Q: What is the target, and where does the binder sit?

A: It is an ACT domain-containing protein from Actinomycetota. The binder, a nanobody, covers a set of strands with their neighboring loops and helices. All structures and outcomes here are computed, and none has been tested experimentally.

Q: The target sequence is: MPVQQLTVFLENQTGRLAEVTRILKEADINLKGFSTTEARDYGILRLIVSNTETARMKLKEAGFTTHIADAICIKVEDKPGELYKILELLAGEKINIDYIYVIADTRLVLSVSDIEKTESILKKNGAALC

The starting nanobody is: DVQLVESGGGLVQAGGSLRVSCAASGRISDIVLTGWFRQAPGKEREFVAAIFVANDYSYYADSVKGRFTISRDSAKNTVYLQMNSLKPEDTAVYYCAAVAVSDSSNGNSEKITTYWGQGTQVTVSS

Predicted complex (target, then binder):
């Protein structure tokens, strides 16, 4: 089953990232992992949290633009070559991966072009889904 | 998809003013921010200004601060760039760009796309 990713678009303004973390803290939401990407003129913060809908509502109330999307979560063994095997498999199946990031507990979050197909391929090949 | 159409370019003397417009159509609810870029002949495209839809926060390149103002009219789905105190070095093709977020066609995977207009020429004569 895919995980929910909460994306937050950040203005090029000091303190907005800190405000996001304060809102999560005040809502008692556990931050399981995140990734940041900077575009030239805005920031993208991607979050995996304990309560996605509550986080979305609180951030929207504070004036942030947010988006919830599904993403693939896999747990990989901490051994050389494990990520390569998975990426090679998905490349062979022509699955486009837009981005990957690491979250807590040796898990990876993947944004893919076809979630249902990707889950099927991963299950068939014995990958550990989160 | 999002379509962007710029208008309002033209010839203006140094020290003058001009307003360019960017009308958006299509999946406009997907737009999270809209901005202006410009490209002079033989130069790389450079950022000018941007505005967020959710809170109207706007920001500018240093070269235009205090002279240019970005604004939007949500009823018309249009973003404006008011350019004052124009200089010959402001001569460029001005492009509108919109950043949009949506789900992919085969699920809820996030897709962030930047859409571009065709550009409008601004020429500042001395």

How do they meet?

A: Numbering runs sequentially along each chain, without an antibody scheme. The target offers aromatic side chains at F9, Y42 and H67, acids including E11, D41 and D70, and a basic R46. All three CDRs make contact, as does the binder's framework residue F47.

Q: What does N108R in CDR3 do?

A: It brings a predicted gain. Asparagine packs against and hydrogen bonds to the target's D70. Arginine keeps that packing, makes a backbone-to-backbone hydrogen bond with D70, reaches I115, and forms salt bridges with D70 and E116. A long, positive side chain appears to suit this acidic patch. This variant becomes the working design.

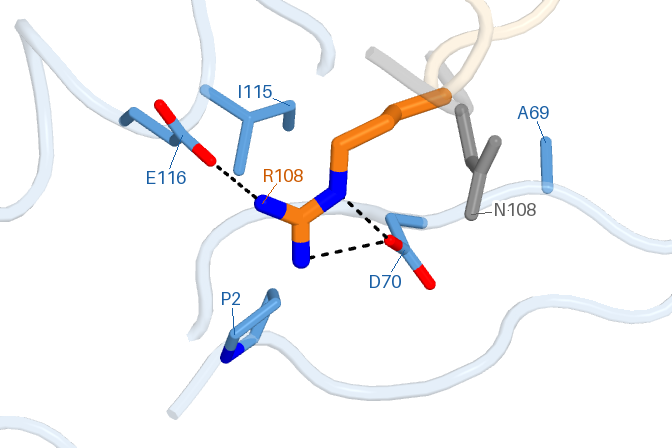
N108R near target D70, I115 and E116, with the old side chain gray, the new one orange and target residues blue. The close-ups each come from a single predicted structure, whose polar contacts are dashed; a bond that most other predictions lack is treated as absent in the text.

Q: And V101S, in the same loop?

A: That is computed to be unfavorable. Valine packs against the target's F9 and H67. Serine still touches F9 but trades the H67 packing for a hydrogen bond, which probably does not repay the lost nonpolar contact. Valine stays.

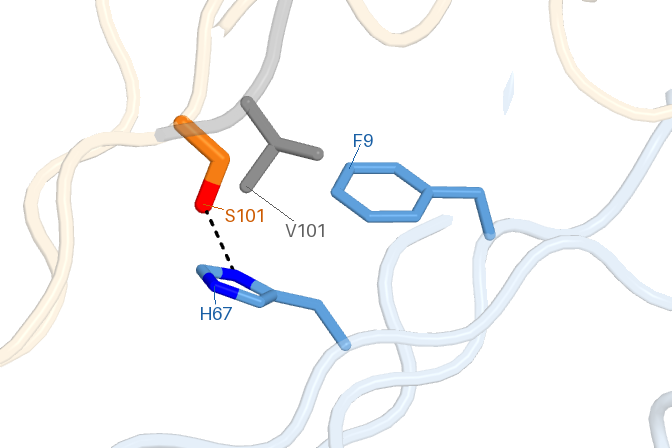
V101S beside target F9 and H67.

Q: How does L33D in CDR1 fare?

A: The prediction is essentially unchanged. Leucine rests against the target's Y42, whereas aspartate only grazes it, and the binder's A54 picks up contact with target T65. Leucine's packing seems to contribute little, but the substitution offers no advantage and is not kept.

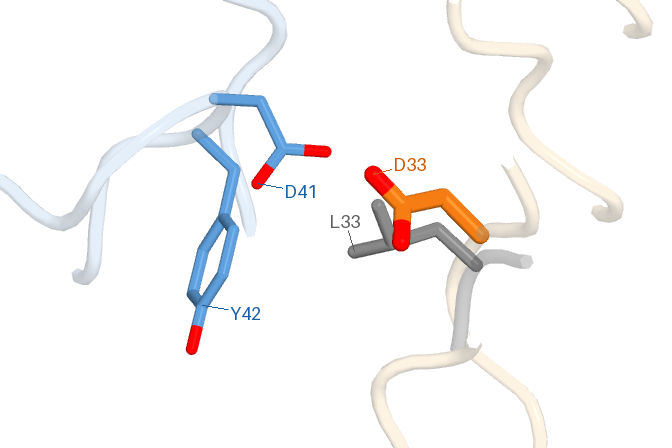
L33D with target D41 and Y42.

Q: What about K111R in CDR3?

A: It is a predicted loss. Neither side chain touches the target consistently, so direct contacts do not explain it. Nearby, the binder's D103 loses its hydrogen bond to target H67, and the binder's E110 switches a hydrogen bond from target Y99 to H67. The loop may shift indirectly. Lysine remains.

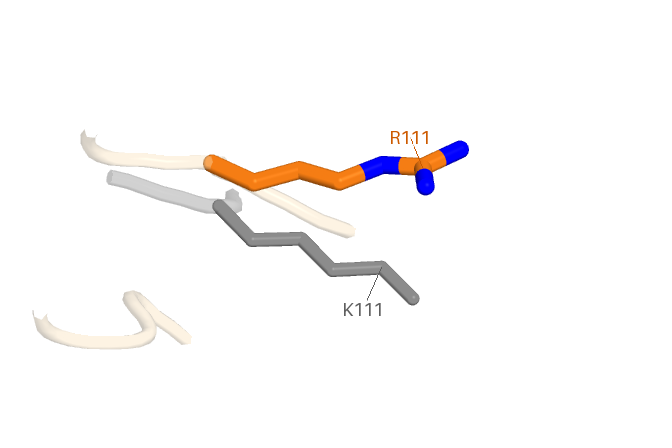
K111R, with no target residue close enough to draw.

Q: What happens with E110Y next door?

A: The predicted loss is large. Glutamate hydrogen bonds to the target's T7 and Y99, packs against T7 and H67, and forms a salt bridge with R46. With tyrosine, the binder has no reliable modelled placement. A bulky, neutral ring presumably cannot replace the carboxylate in this polar network, so glutamate stays.

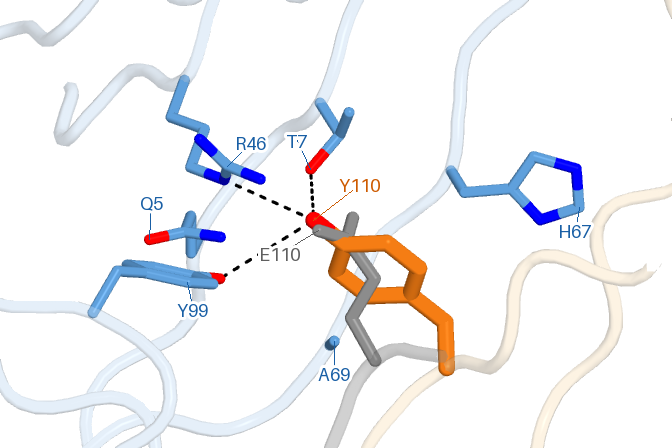
E110Y among target T7, R46, H67 and Y99.

Q: And S109A, also in CDR3?

A: It is computed to be neutral. Serine's hydrogen bond to the backbone of target V112 gives way to alanine packing against target I115. The hydroxyl appears dispensable, and the working design stays as it is.

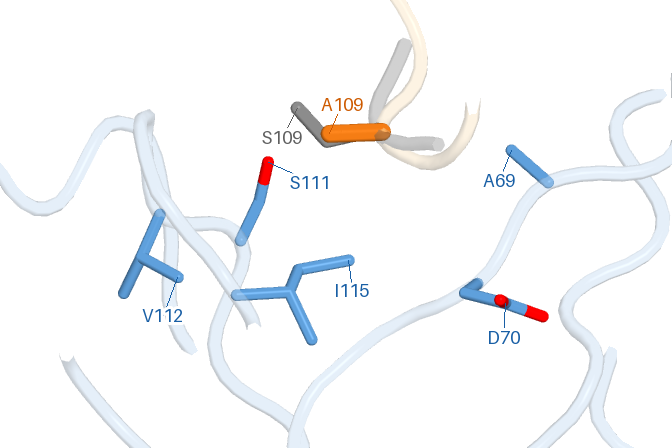
S109A near target V112 and I115.

Q: What does I112F do in that loop?

A: It is computed to be strongly unfavorable. The binder's isoleucine lies against the target's F9 and I44. Phenylalanine retains only F9, and the binder's V99 loses contact with target Y42. The ring may fit poorly enough to disturb neighboring packing. It is set aside.

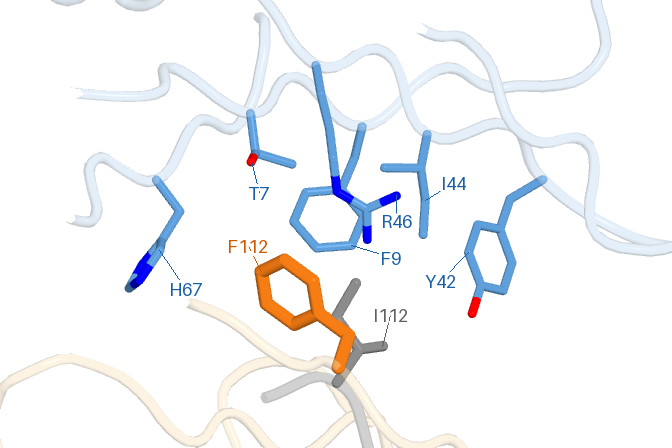
I112F near target F9, Y42 and I44.

Q: How does S109G compare?

A: It gives a predicted gain. Serine's bond to the target V112 backbone disappears, and glycine only brushes the target's H67, A69, D70 and I115. However, the binder's R108 adds a salt bridge to target E119, while its E110 moves a hydrogen bond from target Y99 to H67. Glycine's small size or flexibility may let its neighbors settle better. The working design now carries N108R/S109G.

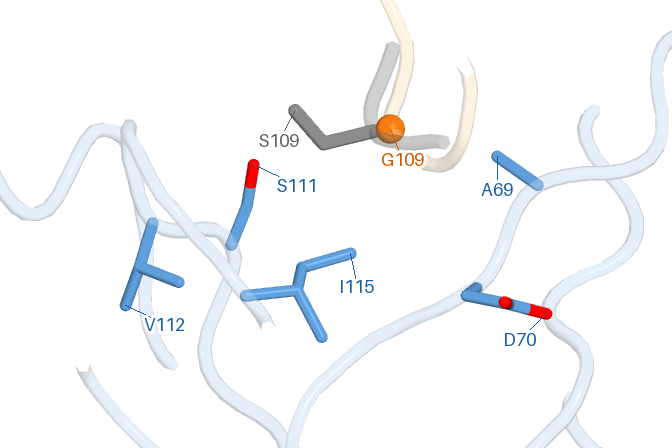
S109G near target A69, D70, V112 and I115.

Q: What about F52V in CDR2?

A: That produces a large predicted loss. Phenylalanine packs against the target's L10 and E11, and the valine variant yields no trustworthy arrangement of the complex. Valine is nonpolar too, but is probably too short to cover the same surface. It is dropped.

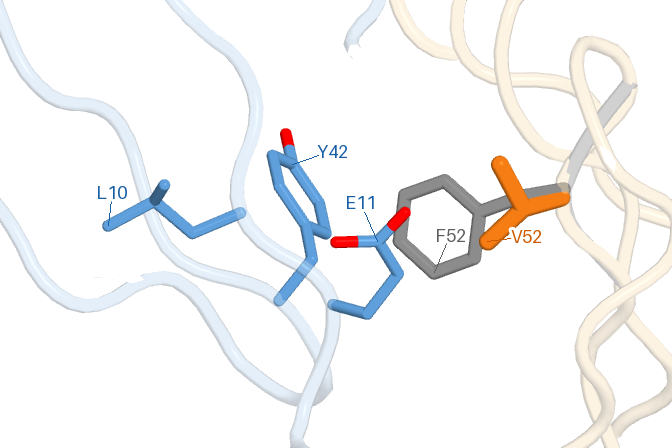
F52V laid onto the earlier design's pose, with target L10, E11 and Y42.

Q: And F52E?

A: It too is computed to be strongly unfavorable, with the binder's position left uncertain. Glutamate removes the ring that lies against target L10 and E11, and would put negative charge near E11. Together, these variants suggest a need for a broad nonpolar side chain. Phenylalanine is retained.

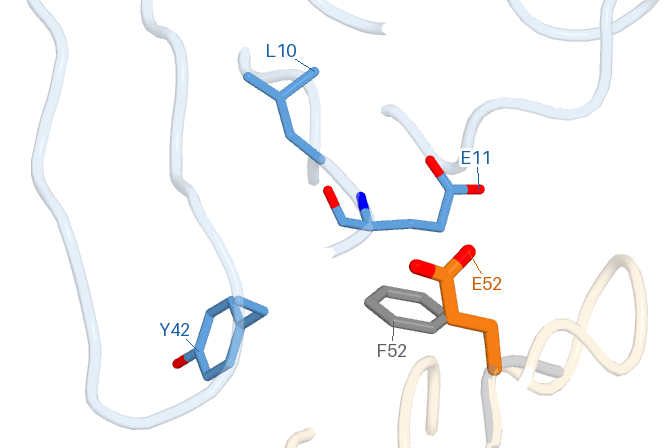
F52E laid onto the earlier design's pose, with target L10, E11 and Y42.

Q: What is the outcome of E110K?

A: A large predicted loss follows. In the working design, glutamate packs against and hydrogen bonds to the target's T7 and H67, and pairs with R46. Lysine gives no dependable pose. Like tyrosine, it lacks the carboxylate, and its positive charge would likely repel R46. Glutamate stays.

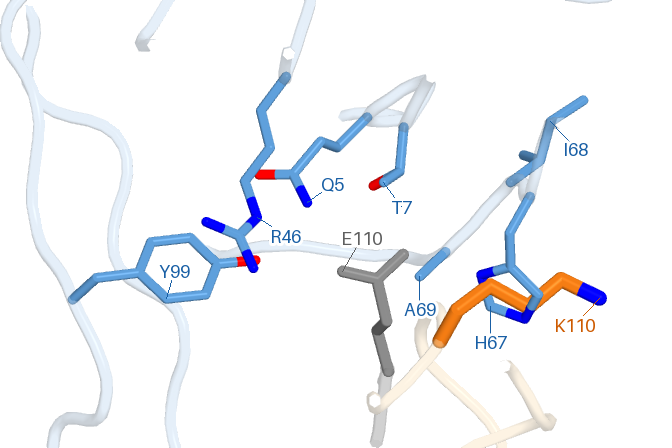
E110K laid onto the earlier design's pose, with target T7, R46 and H67.

Q: How does R108M fare?

A: It is computed to be unfavorable. Arginine's salt bridges to the target's D70, E116 and E119 vanish, along with its backbone bond to D70. Methionine only skims target V112, S113 and I115. New contacts from binder F37 to target D41 and binder E110 to target Q5 do not compensate. Length without charge seems insufficient, so arginine remains.

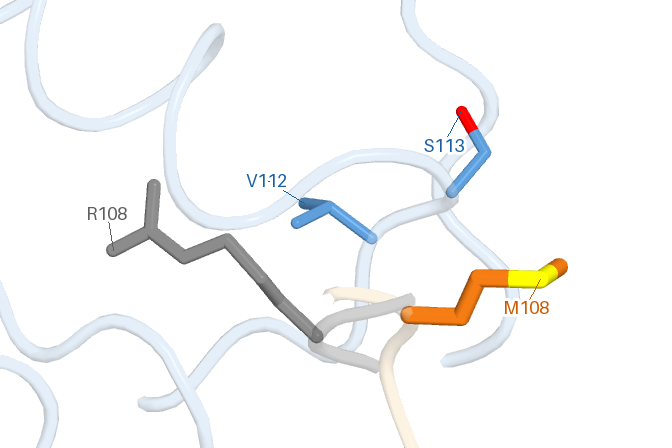
R108M, with the old binder laid onto the new pose, near target V112 and S113.

Q: What about I112L?

A: It is a predicted loss. In this comparison, both side chains pack against the target's F9, so the contacts leave the difference unexplained. Given the phenylalanine result, isoleucine's particular shape may matter. It stays.

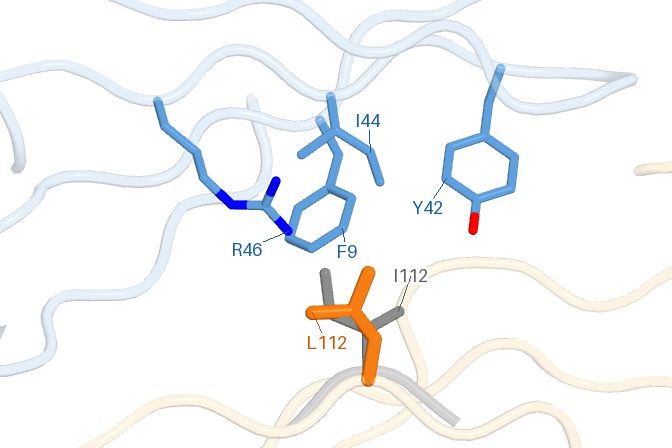
I112L near target F9, Y42 and I44.

Q: And G109T?

A: Threonine is computed to be unfavorable. It packs against target I115, which glycine only brushes, but the binder's R108 loses its bridge to target E119. The binder's E110 also leaves target H67, hydrogen bonding to Q5 and Y99 instead. As with serine and alanine, having a side chain here may restrict the loop. Glycine is kept.

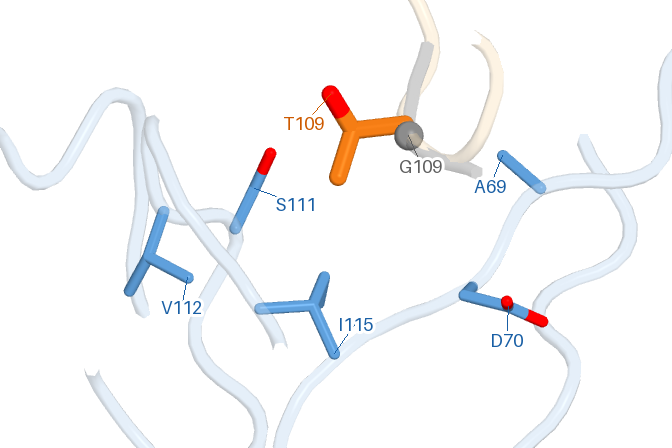
G109T near target A69, D70 and I115.

Q: What does D103N in CDR3 do?

A: The computed outcome is about level. Aspartate and asparagine both hydrogen bond to the target's H67, suggesting that this contact needs no charge. The binder's E110 exchanges its H67 contacts for a hydrogen bond to target Y99, with no clear net effect. The substitution is not adopted.

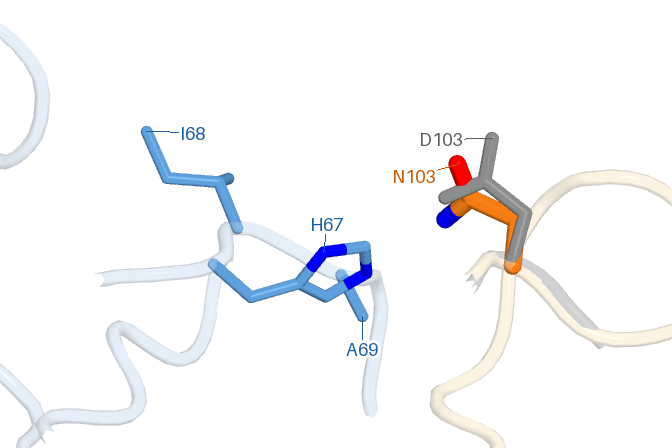
D103N beside target H67, I68 and A69.

Q: How about V99M in the same loop?

A: The result is a predicted loss. The binder's valine packs against target Y42, and methionine touches both Y42 and F9. The added contact does not explain the outcome, though a longer, more flexible side chain may be costly to accommodate. Valine remains.

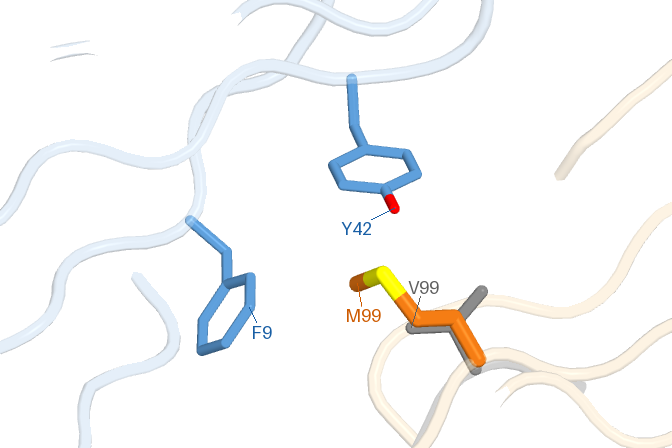
V99M beside target F9 and Y42.

Q: And L33R in CDR1?

A: That is computed to be favorable. Arginine preserves leucine's packing against target Y42 and adds packing and a salt bridge with D41. The binder's F52 also gains contact with target F9, and its Y59 gains a hydrogen bond to D41. Since aspartate here is neutral, the benefit probably comes from reaching D41 with a positive charge. The substitution joins the working design.

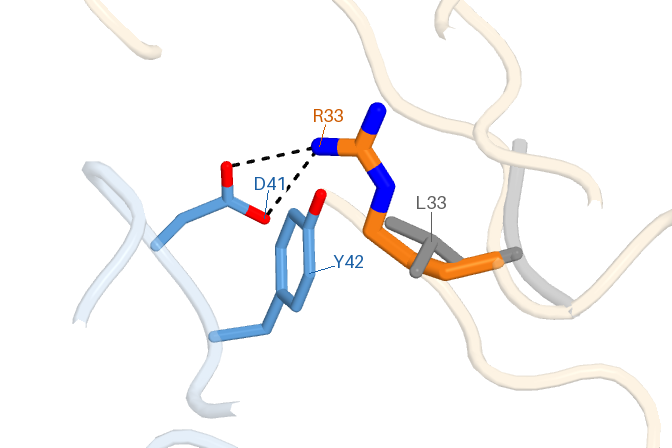
L33R beside target D41 and Y42.

Q: Which design comes out best overall?

A: The one carrying L33R/N108R/S109G, a large predicted gain over the start, with a confidently modelled interface.

Its sequence is: DVQLVESGGGLVQAGGSLRVSCAASGRISDIVRTGWFRQAPGKEREFVAAIFVANDYSYYADSVKGRFTISRDSAKNTVYLQMNSLKPEDTAVYYCAAVAVSDSSNGRGEKITTYWGQGTQVTVSS

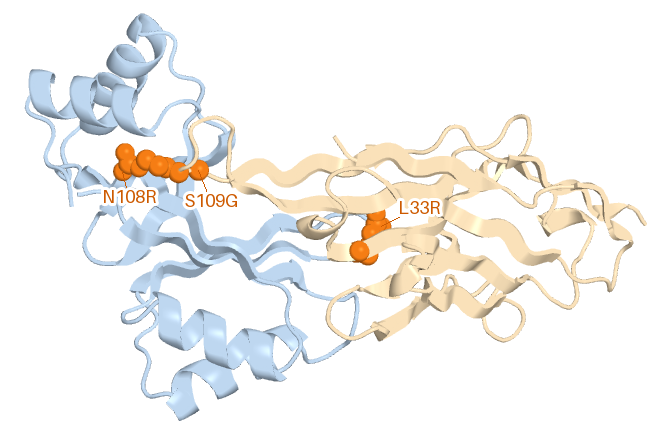
The whole final complex, with the target pale blue, the binder pale orange and side chains that differ from the start as orange spheres.

Q: What does this target want from a binder?

A: The predictions favor nonpolar packing supported by complementary charges. On the binder, that means an aromatic ring at 52 against target F9, L10 and E11, and beta-branched nonpolar side chains at 99, 101 and 112 against the target's Y42, F9, H67 and I44. They favor glutamate at 110 facing target R46, arginine at 33 for target D41, and arginine at 108 for target D70, E116 and E119. Glycine does best at 109, while 103 accepts aspartate or asparagine.

They disfavor, most strongly, replacing the binder's F52 or E110 or putting a ring at 112. Also best avoided are removing the charge at 108, serine at 101, methionine at 99, threonine at 109, and even the conservative substitutions I112L and K111R.